# Reading a nanobody's interface with archaeal ribonuclease P protein component 2

The starting design is a 126-residue nanobody (VHH) that rests against a largely helical face of its target, archaeal ribonuclease P protein component 2, mainly through its CDR3 loop. Every structure and binding effect described here is computed rather than measured.

Target sequence: MKKMKPMLPSLKAKKRYIAFEVISDKPIGRFSAVQSAIWDSCLALMGEAGAAKAAVWLLADKWNEEKQKGIIRTGNKSLDDVKASLALVKKINSQDVIVRSIGVSGMLGKAYRNYVQ

Starting design: QVQLQESGGGLVMTGGSLRLSCAVSGRTSSVYFMAWFRQAPGKEREFVSGMNLLAGSTYSADSVKDRFTISRDKTKNTVYLQMNSLKPEDTAVYYCAALRYPPFDPNVSAKSVDYWGQGTQVTVSS

Predicted structure:
């Protein structure tokens, strides 16, 4: 496959930080499992092109394993689609889960302090 | 489910070059990002270079970005790391990594990695 130039949103495009939580009987231990489940849901809802345009970025260093909460960065125009993608996640590691947005901010620090910490 | 087989490590003189290969097999349709990490003695595993398989974009750590190039042969399902102008500080075990998620952060976290290779030693001598 030919190498494609990175297709980032405009540098002027606003970014939004979605704080989310995973609700389940047993905590999900591996961040990569949360990461892949959310990504798969984004693909199912938006397709590869739509998910790439959304620039969905799960912030590994902001994952709170104890509280089962994390942060997603996305373009502001994709915010509703990403929130919907969270709601469509049904299972992680064969365990039934609920994934939902618990807050949104334009500032990473605010989202983290108010919703994840 | 996904197997990563590394090759190409070895001993090389300062200023020399090596090309690492990572053969990817198994259920590869869910792999969206391939990366190289390295671990020097007494240090944590650090990101070296990666490739978003959907967009084709590549990322490299600042310490290597003028010297190391990641590439892919899709027909062989193989990812390469071309390492030029090698320095003693590049001495490390190099790991191939696969992610079921395409990060856009040029500094990829080891926490995001789903599958690791076994590692291949690169030693740069003066």

Residues are numbered sequentially along each chain, not by an antibody scheme.

In CDR3, binder Y101 lies against target Q35, W39, W57 and L58 and hydrogen-bonds to the backbone of V56 and L58. Beside it, binder P102, F104 and D105 touch target W39, A55 and W57, respectively. Hydrogen bonds also link binder R100 to target S36, binder S112 to target Q35, the backbone of binder V113 to target R30, and binder D114 to target S32. From CDR1, Y32 covers target W39 and L43. This design is the initial running best.

## 1. V113->Y

Following V113->Y, how does the binder compare with the running best? It is predicted to bind far worse. Binder V113 reaches target R30 through its backbone, which tyrosine could in principle also do, yet the mutant cannot be placed reliably on the target. The contacts do not explain the loss.

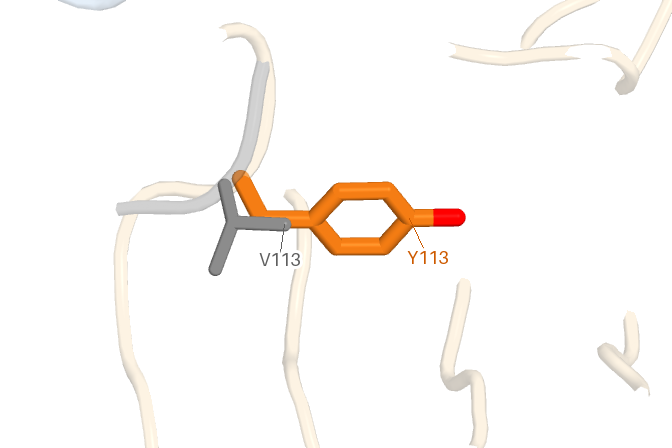
The V113->Y site, with the old side chain gray and the new one orange; target residues, blue in close-ups, are too distant to appear here. Throughout, dashed lines are the polar contacts of just the one model drawn; the text goes by what most predictions agree on, which may be fewer bonds.

## 2. D105->S

Is D105->S favourable or unfavourable for binding? It is predicted to be strongly unfavourable. Binder D105 rests against target W57, and with serine no dependable binding arrangement emerges. The smaller, uncharged side chain may give up that packing or some support for the shape of CDR3.

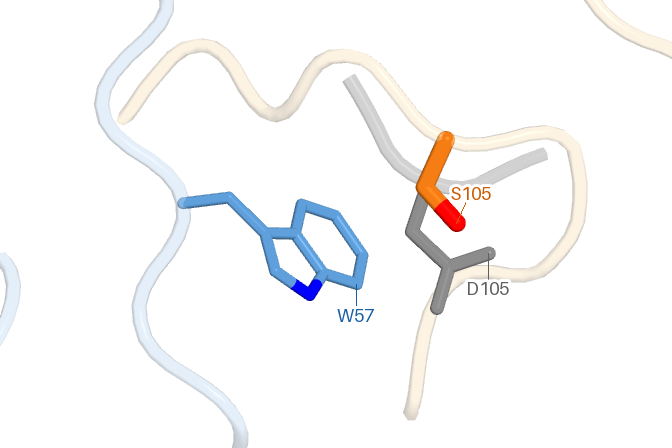
D105->S beside target W57.

## 3. V113->M

Briefly, what does V113->M do to binding? It severely impairs predicted binding. The running best has its backbone hydrogen bond to target R30, whereas the mutant's position is uncertain. Since tyrosine and methionine both fare badly, the loop may need compact, branched valine to hold its shape.

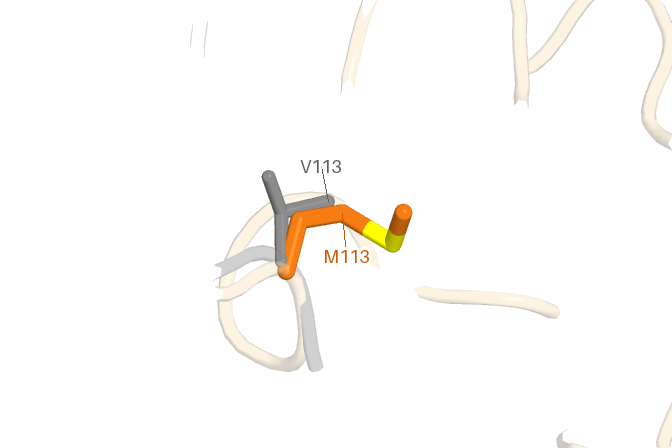
V113->M, with the mutant overlaid on the earlier design's pose and no target residue near enough to draw.

## 4. Y101->W

How does Y101->W affect this binder? The mutant is expected to underperform the running best. Binder Y101 fits among target Q35, W39, W57 and L58 while bonding to the target backbone, and tryptophan yields no convincing complex. Its larger ring lacks the hydroxyl and probably cannot reproduce that combination.

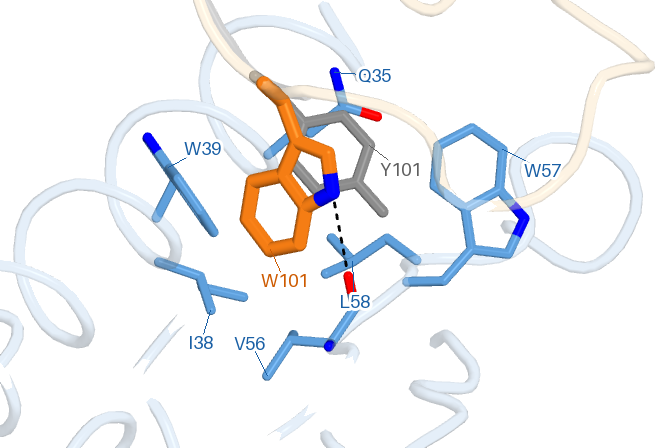
Y101->W among target Q35, I38, W39, V56, W57 and L58.

## 5. A55->Y

Is it correct to say that the binder's A55->Y mutant outperforms the running best? Yes, it is predicted to bind better. In CDR2, alanine makes no lasting contact, while tyrosine reaches target A52. The added packing seems to outweigh the loss of hydrogen bonds from binder Y101 to target V56 and from binder V113 to target R30. The substitution is carried forward in the new running best.

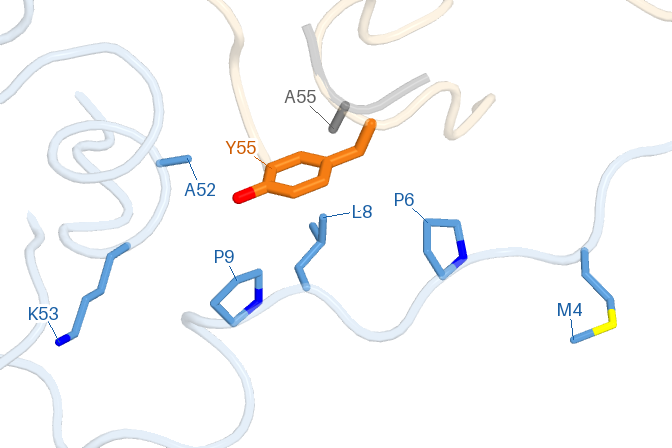
Binder A55->Y near target M4, P6, L8, P9, A52 and K53.

## 6. Y32->I

Does Y32->I make the binder hold the target better? No, predicted binding falls sharply. The ring of binder Y32 lies against target W39 and L43, and the isoleucine mutant has no trustworthy placement. Isoleucine is hydrophobic but branched, which suggests that a broad, flat surface matters here.

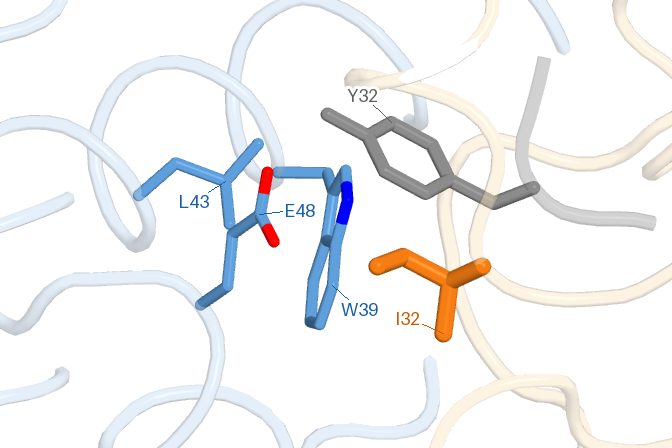
Y32->I with target W39, L43 and E48.

## 7. F104->Y

After F104->Y, how does binding compare with the running best? It is computed to be worse. In the running best, binder F104 touches target L8 and A55. Tyrosine keeps target A55 but exchanges L8 for V56, and binder Y101 regains its hydrogen bond to the target V56 backbone. The added hydroxyl may be costly to bury among these nonpolar side chains.

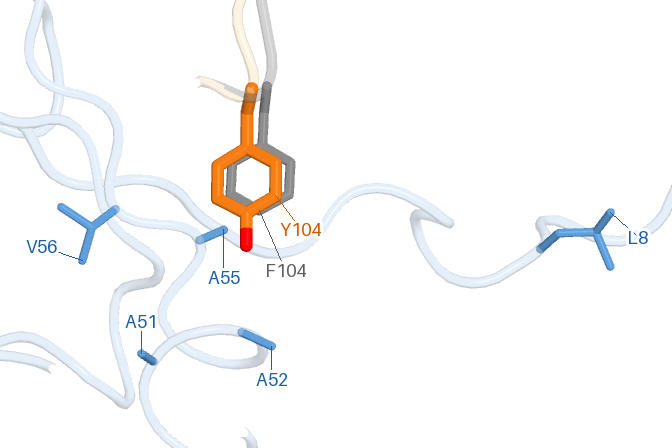
F104->Y among target L8, A51, A52, A55 and V56.

## 8. L54->V

Is L54->V favourable or unfavourable? It is very unfavourable for predicted binding. In the running best, L54 of CDR2 leans on target W39, but with valine the bound arrangement is unresolved. The shorter side chain may be unable to reach the tryptophan.

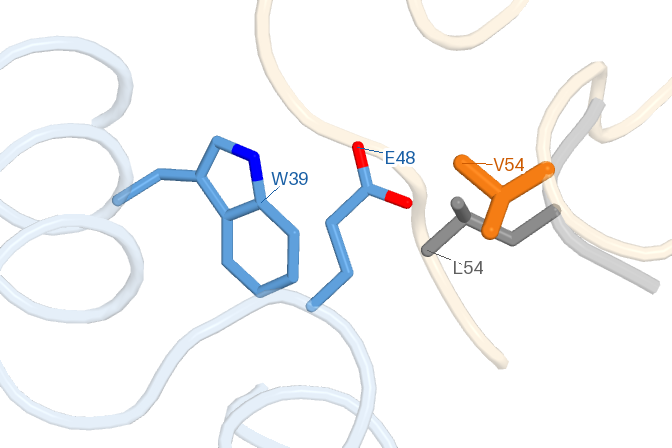
L54->V beside target W39 and E48.

## 9. Y101->W

In short, what does Y101->W do now that the binder carries Y55? It greatly impairs predicted binding. Here binder Y101 retains its packing and its hydrogen bond to the target L58 backbone, while tryptophan again leaves the complex uncertain. A loss in both backgrounds suggests that this site fits tyrosine closely.

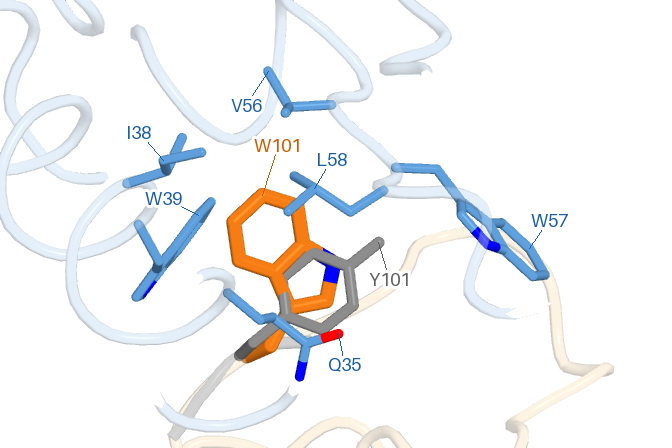
Y101->W surrounded by target Q35, I38, W39, V56, W57 and L58.

## 10. R100->Y

How does R100->Y measure up against the running best? It is expected to bind less well. Binder R100 packs against and hydrogen-bonds to target S36, and in the running best also forms a salt bridge with target D40. Tyrosine keeps only the packing. Binder Y101 recovers its bond to target V56 and binder D114 gains a salt bridge with target R30, but these apparently do not compensate. A rigid, neutral ring may suit this polar, acidic patch poorly.

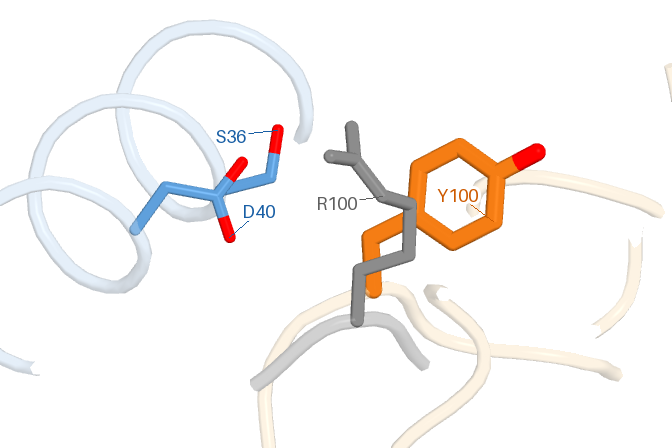
R100->Y facing target S36 and D40.

## 11. Y32->V

Is it true that the Y32->V mutant outperforms the running best? No, it is predicted to underperform by a wide margin. Where tyrosine covers target W39 and L43, valine gives no reliable fit. Being smaller than isoleucine, it presumably supplies even less of the ring's surface.

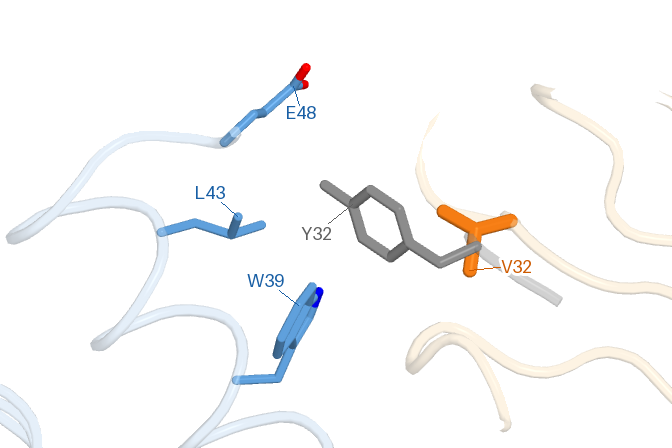
Y32->V near target W39, L43 and E48.

## 12. Y32->Q

Does Y32->Q improve binding? No, modelled binding is much worse. The mutant cannot be positioned with confidence, so nothing shows glutamine taking over the contacts with target W39 and L43. A flexible polar side chain seems no better a substitute than a branched hydrophobic one.

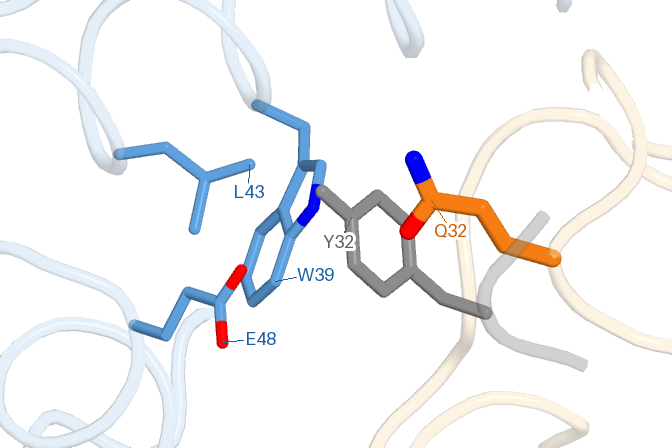
Y32->Q alongside target W39, L43 and E48.

## 13. S112->D

Following S112->D, where does the binder stand against the running best? Its predicted binding is far weaker. Binder S112 hydrogen-bonds to target Q35 through both backbone and side chain, and aspartate leaves no well-defined complex. A larger, charged group that cannot donate the hydroxyl's hydrogen bond probably disrupts this close pairing.

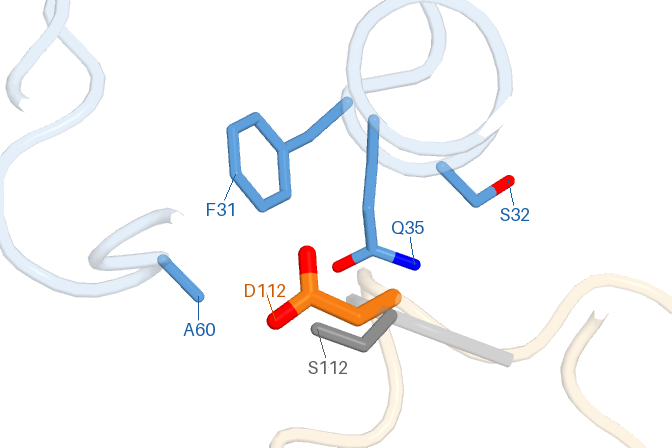
S112->D, overlaid on the earlier design's pose, with target F31, S32, Q35 and A60.

## 14. R100->K

Is R100->K favourable or unfavourable for binding? Neither; it looks neutral in the prediction. Lysine only grazes target S36 and W39, without arginine's hydrogen bond to S36 or salt bridge to D40, while binder Y101 regains its bond to target V56. Those arginine bonds thus seem dispensable. Given the result with tyrosine, flexibility or positive charge may matter more. The running best keeps R100.

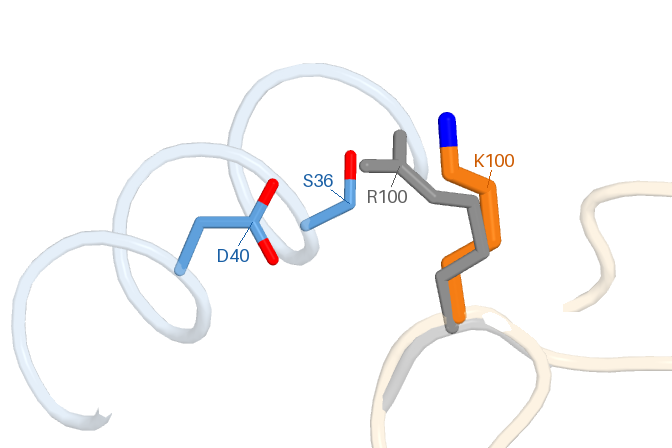
R100->K facing target S36 and D40.

## 15. Y32->A

Briefly, what is the effect of Y32->A? It badly impairs computed binding. Alanine removes the ring that meets target W39 and L43, and no credible placement remains. Together with isoleucine, valine and glutamine, it points to a need for tyrosine, although the roles of ring and hydroxyl are not separated.

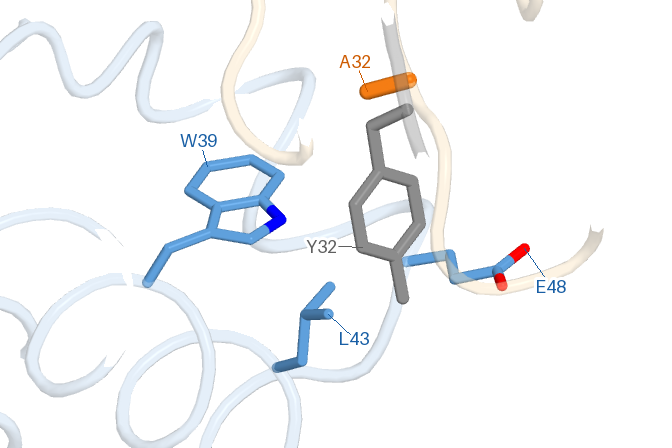
Y32->A opposite target W39, L43 and E48.

## 16. F104->L

How does F104->L affect the binder? The mutant is expected to outperform the running best. Phenylalanine touches target L8 and A55, whereas leucine sits against target A55 and W57. A smaller, more adaptable hydrophobic side chain may fit better beside the tryptophan than either aromatic residue does. L104 joins Y55 in the running best.

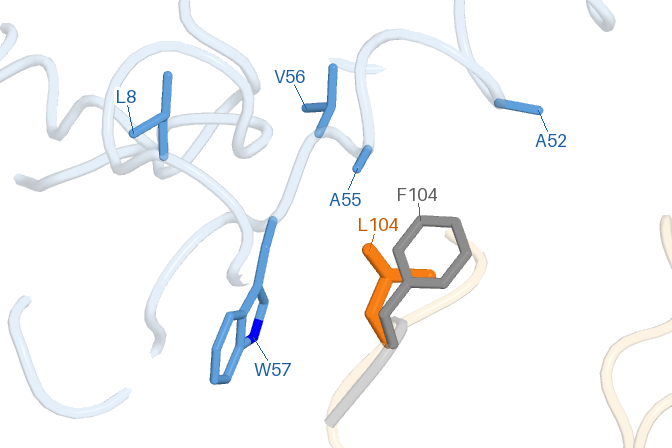
F104->L among target L8, A52, A55, V56 and W57.

## 17. P103->S

Is it correct to say that the P103->S mutant outperforms the running best? Yes, and the predicted gain is large. Neither proline nor serine makes a persistent target contact, but binder L54 gains packing with target W39 and A52, and binder Y55 with target L8. The effect is probably indirect: removing proline's backbone constraint in CDR3 may let CDR2 settle closer. S103 is carried forward.

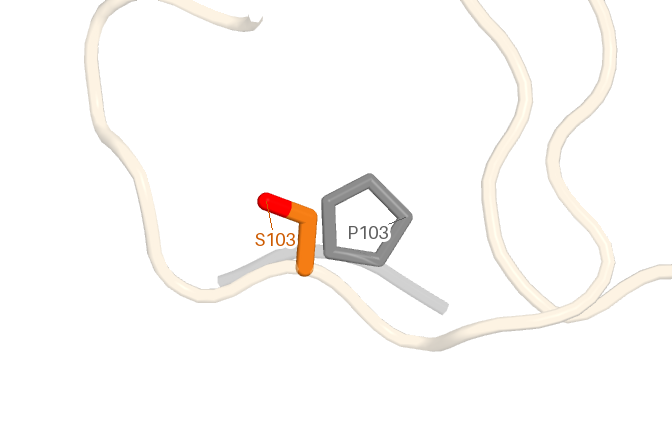
P103->S, with no target residue close enough to draw.

## 18. L104->G

Does L104->G make the binder grip the target better? No, it is predicted to bind worse. Leucine packs against target A55 and W57, while glycine merely brushes W57. Binder Y32 also loses target L43, binder L54 loses target A52, and binder Y55 loses target L8. A side chain at 104 therefore appears to help seat the other loops, and leucine stays.

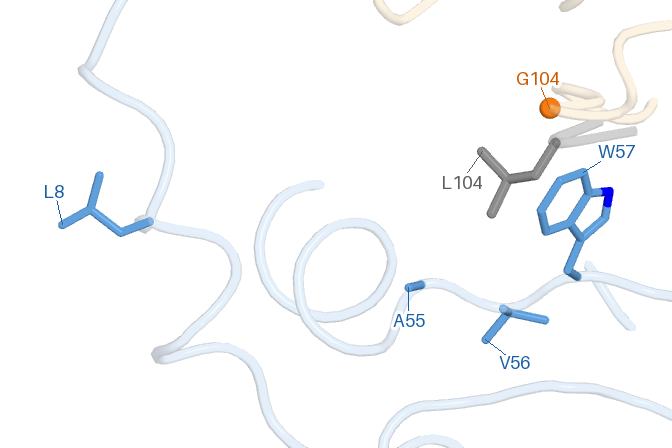
L104->G near target L8, A55, V56 and W57.

## The overall best design

The best design carries the binder substitutions A55->Y, P103->S and F104->L. It is predicted to bind far better than the starting design, and its interface is modelled with confidence.

Final design: QVQLQESGGGLVMTGGSLRLSCAVSGRTSSVYFMAWFRQAPGKEREFVSGMNLLYGSTYSADSVKDRFTISRDKTKNTVYLQMNSLKPEDTAVYYCAALRYPSLDPNVSAKSVDYWGQGTQVTVSS

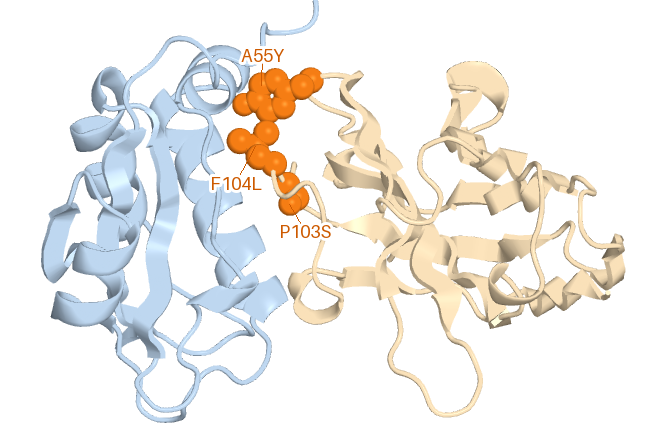
The whole final complex, with the target pale blue, the binder pale orange and the side chains that differ from the start as orange spheres.

## What this target wants from a binder

The predictions favour close hydrophobic packing around target W39 and W57. Binder Y32, L54, Y101 and P102 gather on W39, with tyrosine preferred at 32 and 101 and leucine over valine at 54. Binder L104, D105 and P106 meet W57, and position 104 does best with a medium-sized aliphatic side chain. Tyrosine at binder position 55 extends the final interface across target P6, M7, L8 and A52 and hydrogen-bonds to the A52 backbone. Serine is favoured over proline at binder position 103, probably through loop shape.

Along the polar edge, the predictions favour keeping binder S112 against target Q35 and a flexible, positive residue, arginine or lysine, at binder position 100. Binder K111 and D114 also bond to target S32 in the final model, though neither is tested by substitution.

The binder changes they disfavour are aliphatic residues or glutamine at 32, tryptophan at 101, tyrosine at 100 or 104, glycine at 104, serine at 105, aspartate at 112, and bulkier replacements for V113.